Engineer: Our target is the archaeal small ribosomal subunit protein eS24. The site mixes exposed hydrophobic side chains with charged ones, so a binder has to cover the former while finding partners for the latter. I have an 89-residue minibinder to start from.

Target: MKSKIVDKNDNPLMKREEVRIEIEHFGEKTPDRKIILAESAKLLNKDEKLISVNKIRTFYGESKCMIRVHVYKNSKDLENNEPKYLIKRNTFEEKKEEAKPEEKKEEKQAAAKPEEVKSE

Starting binder: GHFHRYYRYYNLYRLVRLMEDYEELARRSKRKRRKAREMAREIEKYIRKMARMYRKYGRSNPSMRRLIERQIREYFEDYLEEFERIARQ

The predicted pose of the binder on its target:
């Protein structure tokens, strides 16, 4: 998977930088939002907590995604200026941390989808 | 409906679509209706914030005026997309 910055624009009204990123994923499945957030943070050399993935555009039949992210100087500005549904959508760590990780081995149950269940 | 008074800041056709999605959500379930109301309140707060910024900065600064108008459009488009996603669940 390869990524590059297409452009950057400053938004002084919202106290953020708006960045478009192109991701190429030849030979791989289309990356999910978690992977896109991590790749964006790596590319921009920023903490994931300061990035909101705003829009993901995929192109049918192509191994490319065009991503728009918003980059903030601090978490307060992000919390104040991003739609709440996107803040929630860009938050991943928690719902797995405590669900009930180990004692439900019978989640095999999970047995229904034994593969990469947590790859989203 | 709830959003018609904002048409000066956003496209009327898209406001009608938003109202249709809101009505569908309200008809489908109590939970979806509650989600839709919460998002409508967020949109209203945001538009009021942008209206304040317009009065404070936009009257005398064309670049800031255009930025405010763009932010309103993008915010509405984001929420319209989310309403449609929830409506189709």
């Amino acid at each position: 998977m390869k990524s590059k910055i297409v452009d950057k624009n400053d938004n002084p009204l919202m106290k953020r930088e708006e960045v478009r990123i192109e991701i190429e994923h030849f030979g791989e499945k289309t990356p999910d939002r978690k992977i896109i957030l991590a790749e964006s943070a790596k590319l921009l050399n920023k903490d994931e907590k300061l990035i909101s993935v705003n829009k993901i555009r995929t192109f049918y039949g192509e191994s490319k995604c065009m991503i728009r992210v918003h980059v903030y100087k601090n978490s307060k500005d992000l919390e104040n200026n991003e739609p709440k549904y996107l803040i929630k959508r860009n938050t991943f760590e928690e719902k797995k941390e405590e669900a009930k990780p180990e004692e439900k081995k019978e989640e095999k149950q999970a047995a229904a989808k034994p593969e990469e269940v947590k790859s989203e | 409906g709830h959003f018609h008074r904002y048409y000066r800041y956003y496209n009327l056709y898209r406001l009608v679509r938003l109202m249709e999605d809101y009505e569908e959500l309200a008809r489908r379930s109590k939970r979806k209706r509650r989600k839709a109301r919460e998002m409508a309140r967020e949109i209203e707060k945001y538009i009021r914030k942008m209206a304040r910024m317009y009065r404070k900065y936009g009257r005398s600064n064309p670049s800031m005026r255009r930025l405010i108008e763009r932010q309103i459009r993008e915010y509405f488009e984001d929420y319209l997309e989310e309403f449609e996603r929830i409506a189709r669940q």

Analyst: All structures and binding changes here are computed, and none is confirmed by measurement. Binder helices 3 and 4 form the interface. They cover the target loop at Pro12, Leu13 and Met14, cross strands bearing Glu18 and Arg68, and reach the target's Pro83, Tyr85 and Arg89. Each variant is compared with the parent sequence, the best design so far.

Engineer: Which direction does binding move with p.Leu67Val+p.Gln71Tyr?

Analyst: Sharply downward, in the prediction. Binder Leu67 rests on target Asn11, Pro12 and Leu13, while binder Gln71 hydrogen-bonds to that Asn11. Valine has less reach and tyrosine more bulk, so either could spoil the fit, but the variant has no reliable placement to inspect.

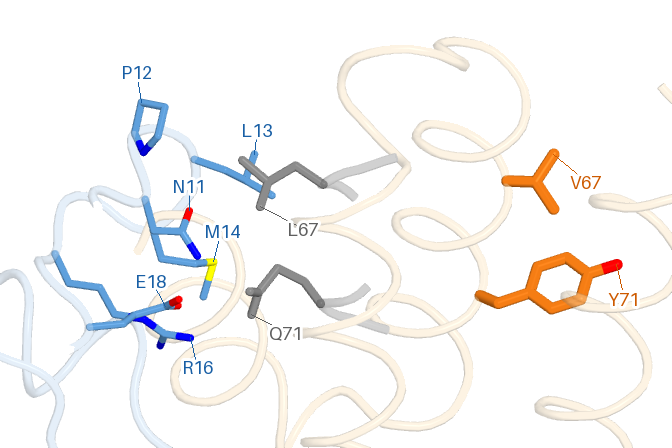
The p.Leu67Val+p.Gln71Tyr variant laid onto the parent pose near target Asn11 to Met14, with old side chains gray, new ones orange and target residues blue. Here and below, any dashes link polar atoms that lie close in one sampled model; a bond that most other predictions lack is treated as absent in the text.

Engineer: Rate p.Glu74Met+p.Glu82Arg as positive, negative or null for affinity.

Analyst: Strongly negative, most likely, with no dependable model of the complex. The original glutamates form salt bridges with target Arg68 and Arg89, respectively. Methionine cannot pair that way, and arginine would bring like charges together.

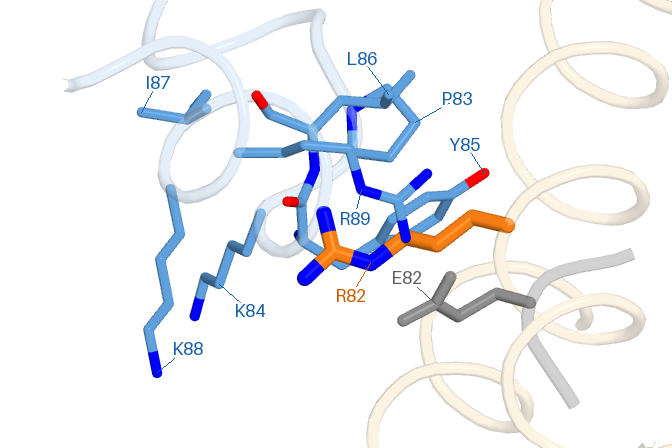
The p.Glu82Arg substitution overlaid on the parent pose near target Tyr85 and Arg89.

Engineer: Is p.Tyr46Arg+p.Glu82Leu a stronger binder?

Analyst: No, it is predicted to bind about as well. The binder shifts, and position 46 trades contact with target Met14 for hydrogen bonds to the backbone of target Asn80 and Glu82. Binder Leu82 still lies against target Tyr85 but loses the salt bridge. Gains and losses may cancel.

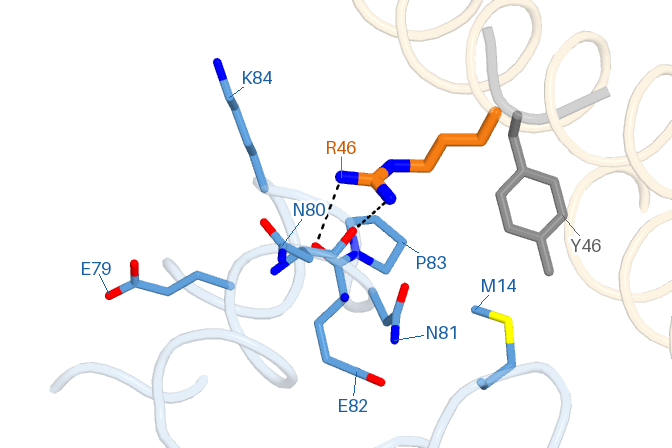
The p.Tyr46Arg substitution with target Met14 and Glu79 to Lys84.

Engineer: What would you anticipate from p.Glu74Asp+p.Glu82Gln?

Analyst: A large predicted decline. The shorter binder Asp74 only grazes target Arg68, and binder Gln82 replaces the salt bridge to target Arg89 with a hydrogen bond. The pose also moves. Weakening both charge pairs together is a plausible cause.

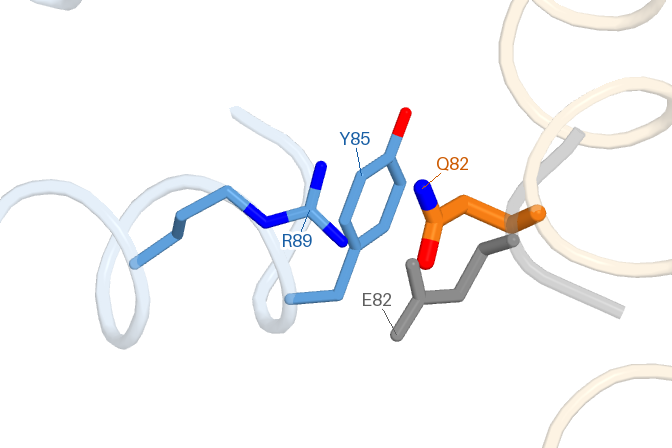
The p.Glu82Gln substitution with target Tyr85 and Arg89.

Engineer: How does p.Met53Arg+p.Asp78Val alter recognition of the target?

Analyst: Modelled recognition worsens greatly. Binder Arg53 stays against target Leu13 and adds a hydrogen bond to its backbone. Binder Val78 touches target Tyr85 and Leu86 but loses aspartate's hydrogen bond to target Asn54. A charge beside a hydrophobic patch could be costly, as could a nonpolar group at a polar spot.

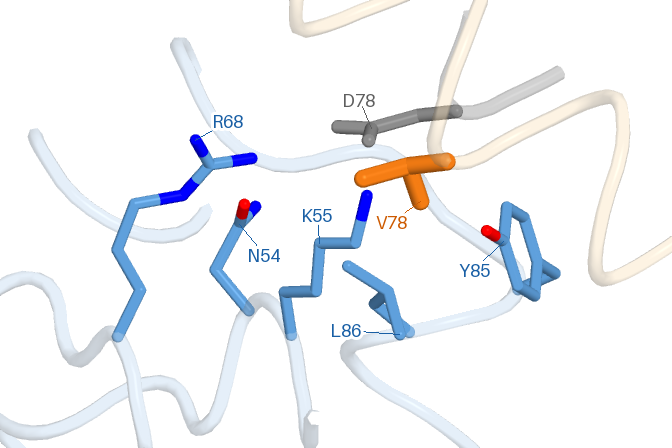
The p.Asp78Val substitution with target Asn54, Lys55, Arg68, Tyr85 and Leu86.

Engineer: Say we engineer in p.Glu42Tyr+p.Leu67Ile. Gain, loss or no real change?

Analyst: A heavy computed loss. Binder Tyr42 keeps contact with target Lys84 and adds Tyr85, while binder Ile67 loses target Asn11. The pose shifts, separating binder Tyr46 from target Met14. Isoleucine branches near the backbone and may fit poorly, though the contacts don't single out a cause.

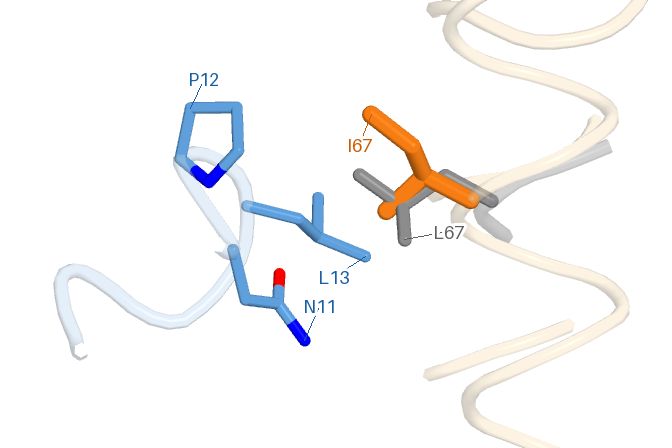
The p.Leu67Ile substitution with target Asn11, Pro12 and Leu13.

Engineer: Which way does binding go with p.Leu67Met+p.Ala87Arg?

Analyst: No directional change is predicted. Binder Met67 covers target Pro12 and Leu13 in a shifted pose, though it misses Asn11, and position 87 makes no lasting contact either way. Flexible methionine seems an adequate stand-in for leucine. The parent sequence stays.

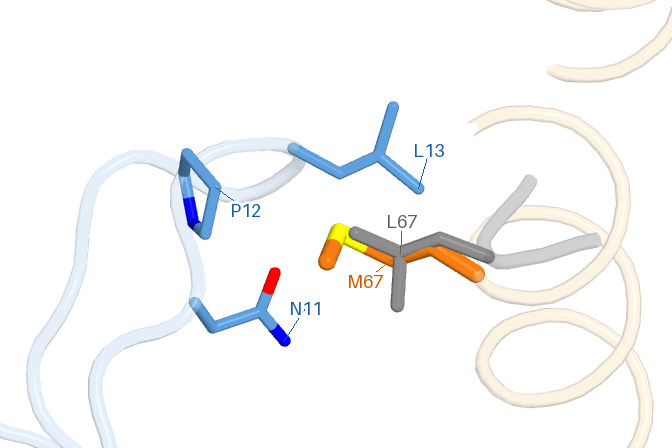
The p.Leu67Met substitution near target Asn11, Pro12 and Leu13, with the old binder laid onto the new pose.

Engineer: How would you rate p.Gln71Tyr+p.Tyr79Phe for affinity?

Analyst: Very negative, most likely, and the binder cannot be placed with confidence. Phenylalanine retains the ring that binder Tyr79 sets against target Pro83 and Tyr85. That makes Tyr71 the likelier problem, since it replaces a slim, hydrogen-bonding amide beside the target loop.

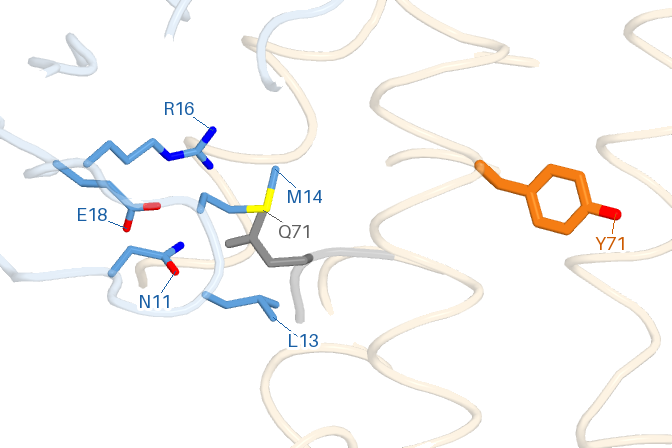
The p.Gln71Tyr substitution overlaid on the parent pose near target Asn11, Leu13 and Met14.

Engineer: Does p.Leu67Phe+p.Glu82Lys bind more strongly?

Analyst: No, it is predicted to be far weaker, without a trustworthy pose. Phenylalanine may be too bulky for leucine's place against target Pro12 and Leu13, and lysine reverses the charge facing target Arg89.

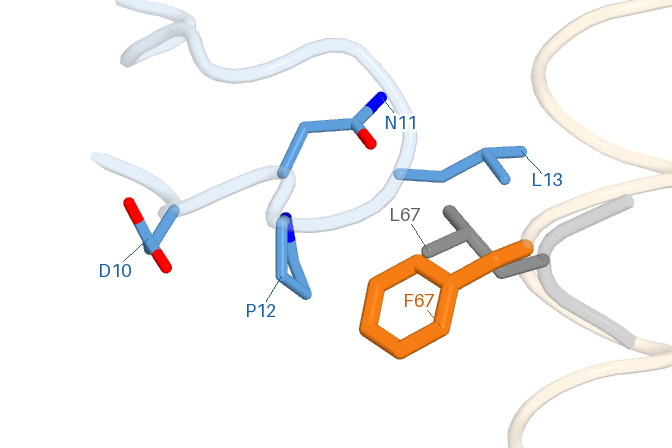
The p.Leu67Phe substitution overlaid on the parent pose beside target Asp10 to Leu13.

Engineer: If you tried p.Glu42Lys+p.Met64Tyr, what would you expect?

Analyst: A steep predicted decline, with the binder's position left uncertain. Binder Glu42 lies against target Lys84, where another lysine could be repelled. Binder Met64 touches target Leu13, where a rigid ring might adapt less well. Neither explanation is tested separately.

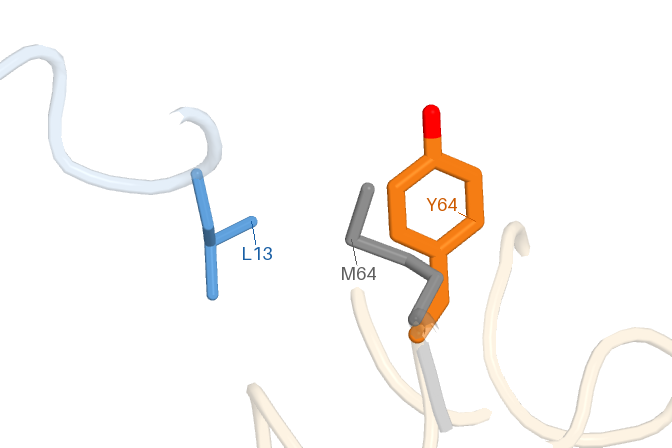
The p.Met64Tyr substitution overlaid on the parent pose beside target Leu13.

Engineer: What does p.Glu82Asp+p.Arg85Gln do to recognition?

Analyst: It becomes much worse in the model. Binder Gln85 removes a like charge near target Arg89, but binder Asp82 no longer bridges to that arginine and hydrogen-bonds to target Tyr85 instead. The binder moves, losing some contact with target Leu13 and Met14. Keeping the charge while shortening the side chain may not suffice.

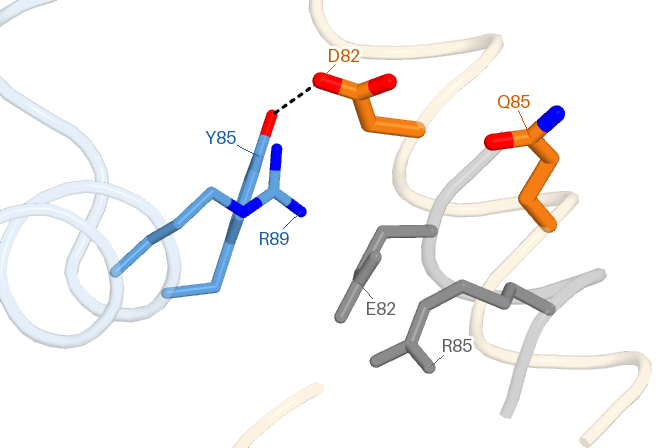
The p.Glu82Asp+p.Arg85Gln substitutions near target Tyr85 and Arg89, with the old binder laid onto the new pose.

Engineer: Gain, loss or no real change for p.Gln71Tyr+p.Ala87Lys?

Analyst: A large predicted loss, and no credible docking arrangement. Binder position 87 lies outside the parent interface and tolerated arginine earlier. Tyr71 has now accompanied the same outcome with different partners, suggesting that its ring doesn't fit beside target Leu13 and Met14.

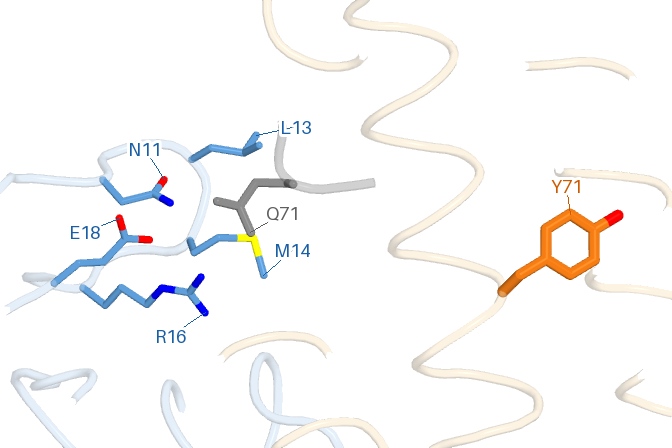
The p.Gln71Tyr substitution overlaid on the parent pose with target Asn11, Leu13, Met14, Arg16 and Glu18.

Engineer: In which direction does p.Leu67Ser+p.Glu74Asp take binding?

Analyst: Downward, by the prediction. Small, polar binder Ser67 scarcely reaches target Leu13, giving up leucine's cover of the loop. Binder Asp74 loses the salt bridge to target Arg68. Both side chains appear too short.

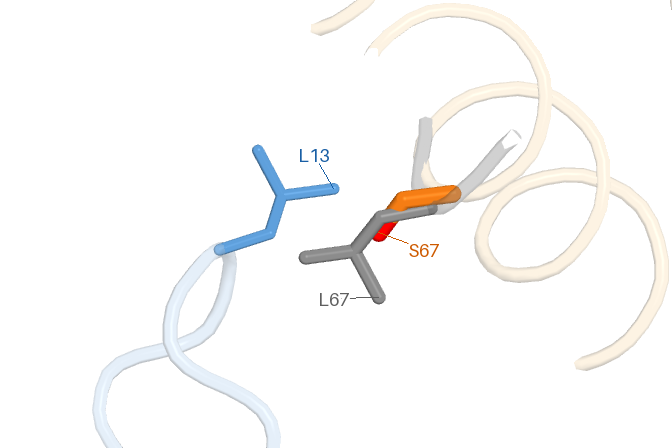
The p.Leu67Ser substitution beside target Leu13, with the old binder laid onto the new pose.

Engineer: Is p.Tyr46His+p.Lys49Met positive, negative or null?

Analyst: Positive for affinity, most likely, so it becomes the parent sequence. Binder His46 meets target Asn81 instead of Met14, while binder Met49 gives up lysine's hydrogen bond to that Asn81 and only brushes the surface. Elsewhere, binder Tyr75 gains contact with target Met14, binder Glu74 bridges to target Arg16, and binder Glu42 hydrogen-bonds to the target Lys84 backbone. The benefit may come from these neighbouring adjustments, and it belongs to the pair.

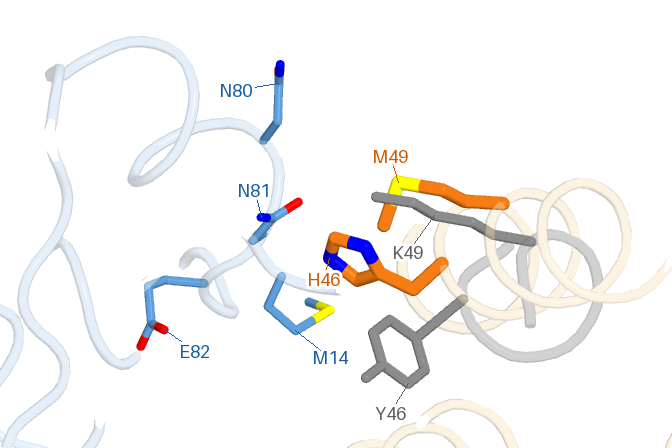
The p.Tyr46His+p.Lys49Met substitutions with target Met14, Asn80, Asn81 and Glu82.

Engineer: Is p.Arg34His+p.Tyr75Arg stronger than that new parent?

Analyst: No, predicted binding is similar. Binder position 34 has no persistent contact. Binder Arg75 keeps tyrosine's hydrogen bond to the target Asn81 backbone but exchanges target Met14 for Pro83 and approaches the like-charged Arg16. In the shifted pose, binder Met39 reaches target Tyr85, perhaps compensating.

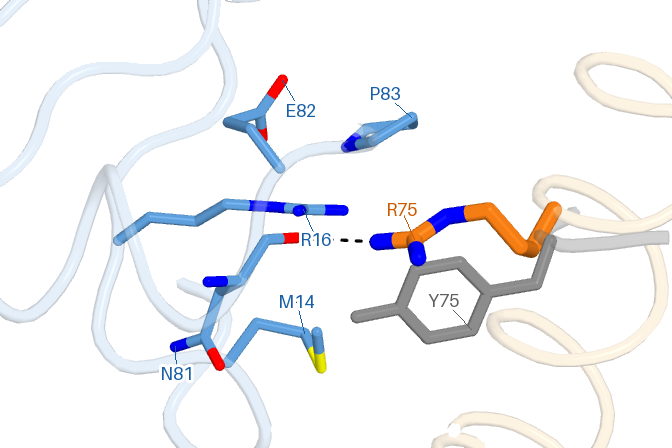
The p.Tyr75Arg substitution with target Met14, Arg16 and Asn81 to Pro83.

Engineer: What outcome do you anticipate for p.Tyr79Asn+p.Glu82Lys?

Analyst: A marked computed decline. Binder Asn79 loses the ring's contact with target Pro83 and hardly meets Tyr85. Binder Lys82 puts positive charge beside target Arg89. The binder also shifts, pulling its Met64 and Leu67 off target Leu13, so the damage seems to spread along the helix.

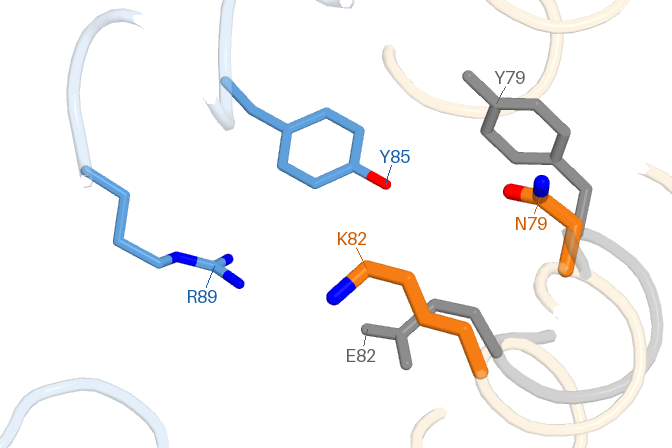
The p.Tyr79Asn+p.Glu82Lys substitutions near target Tyr85 and Arg89, with the old binder laid onto the new pose.

Engineer: How is recognition affected by p.Tyr10Pro+p.Leu67Met?

Analyst: Predicted recognition improves, and both substitutions join the parent sequence. Binder Met67 reaches target Asn11 as well as Pro12 and Leu13. Binder Met39 meets target Tyr85, and binder Lys45 and His46 hydrogen-bond to the target Asn80 backbone. Binder Pro10 sits in a loop with no stable target contact, though it could act indirectly. Met67 appeared in a neutral variant earlier, so I can't credit it alone.

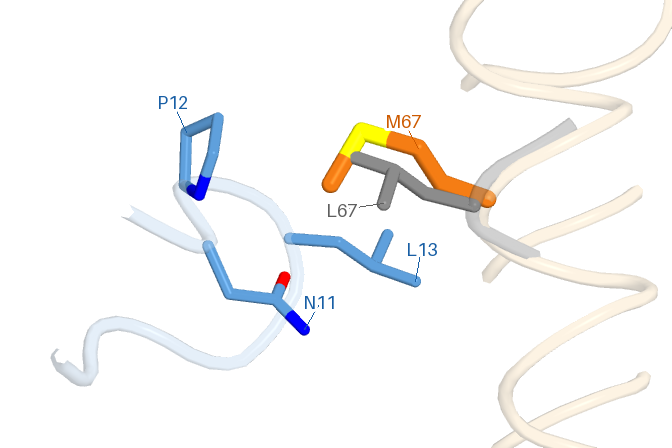
The p.Leu67Met substitution with target Asn11, Pro12 and Leu13.

Engineer: Suppose we introduce p.Met39Asn+p.Asp78Asn. Gain, loss or neither?

Analyst: A severe predicted loss, with no convincing pose. In this parent, binder Met39 lies against target Tyr85 and binder Asp78 forms a salt bridge with target Lys55. The substitutions remove a hydrophobic side chain and a charge, and either could matter.

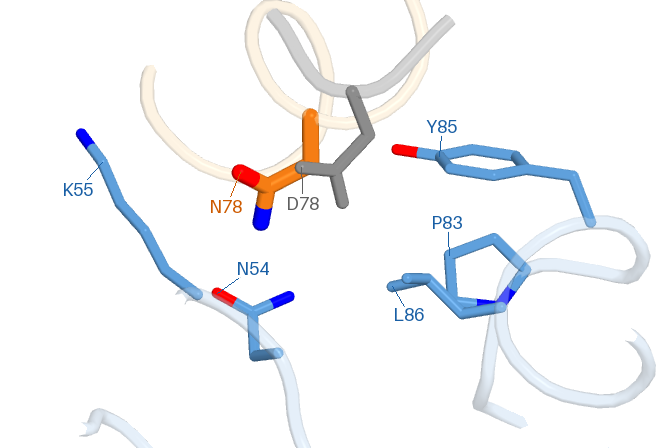
The p.Asp78Asn substitution with target Asn54, Lys55, Pro83, Tyr85 and Leu86.

Engineer: Which way does p.Ile68Leu+p.Asp78Asn move binding?

Analyst: Neither way, in the prediction. Binder Leu68 preserves contact with target Leu13. Binder Asn78 replaces the salt bridge with hydrogen bonds to target Asn54 and Lys55, and keeps the backbone hydrogen bond to target Tyr85. Its tolerance here suggests that the previous loss owed more to p.Met39Asn, or to that combination.

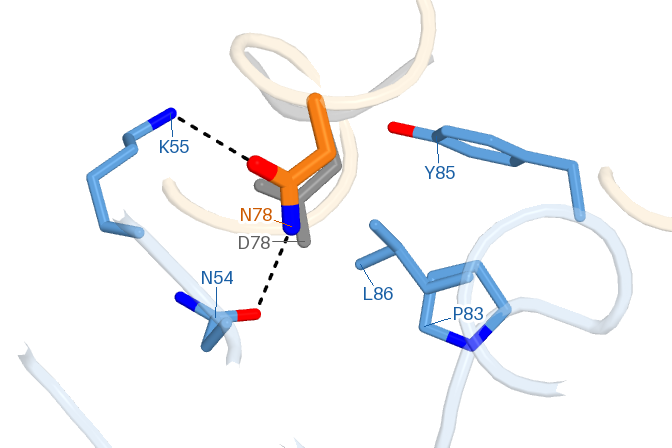
The p.Asp78Asn substitution among target Asn54, Lys55, Tyr85 and Leu86.

Engineer: Which design is best overall?

Analyst: The one carrying p.Tyr10Pro+p.Tyr46His+p.Lys49Met+p.Leu67Met. It is predicted to bind far better than the start, with a confidently modelled interface.

Final binder: GHFHRYYRYPNLYRLVRLMEDYEELARRSKRKRRKAREMAREIEKHIRMMARMYRKYGRSNPSMRRMIERQIREYFEDYLEEFERIARQ

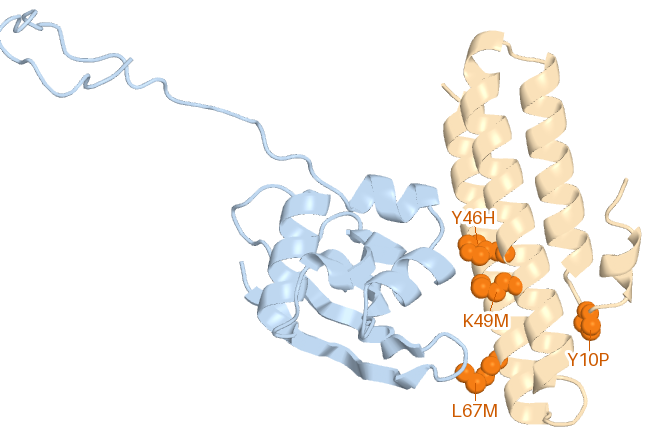
The whole final complex, with the target pale blue, the binder pale orange and side chains that differ from the start as orange spheres.

Engineer: What does this target want from a binder?

Analyst: The predictions favor hydrophobic cover in two regions. Binder Met53, Tyr57, Met67 and Ile68 surround target Leu13, with methionine or leucine suiting position 67. Binder Met39 and Tyr79 cover target Tyr85, while Tyr75 spans target Met14 and Pro83.

They also favor polar partners with enough reach: binder Gln71 for target Arg16, Glu74 for target Arg16 and Arg68, and Glu82 for target Arg89, although leucine at 82 was tolerated in one pairing. Binder position 78 suits aspartate or asparagine near target Lys55, while binder Glu42, Lys45 and His46 hydrogen-bond to the target backbone.

Because substitutions came in pairs, the warnings are inferences. In the binder, the predictions argue against tyrosine at 71, small, beta-branched or aromatic residues at 67, shortened acids at 74 and 82, positive charge at 82, and small polar replacements at 39 and 79.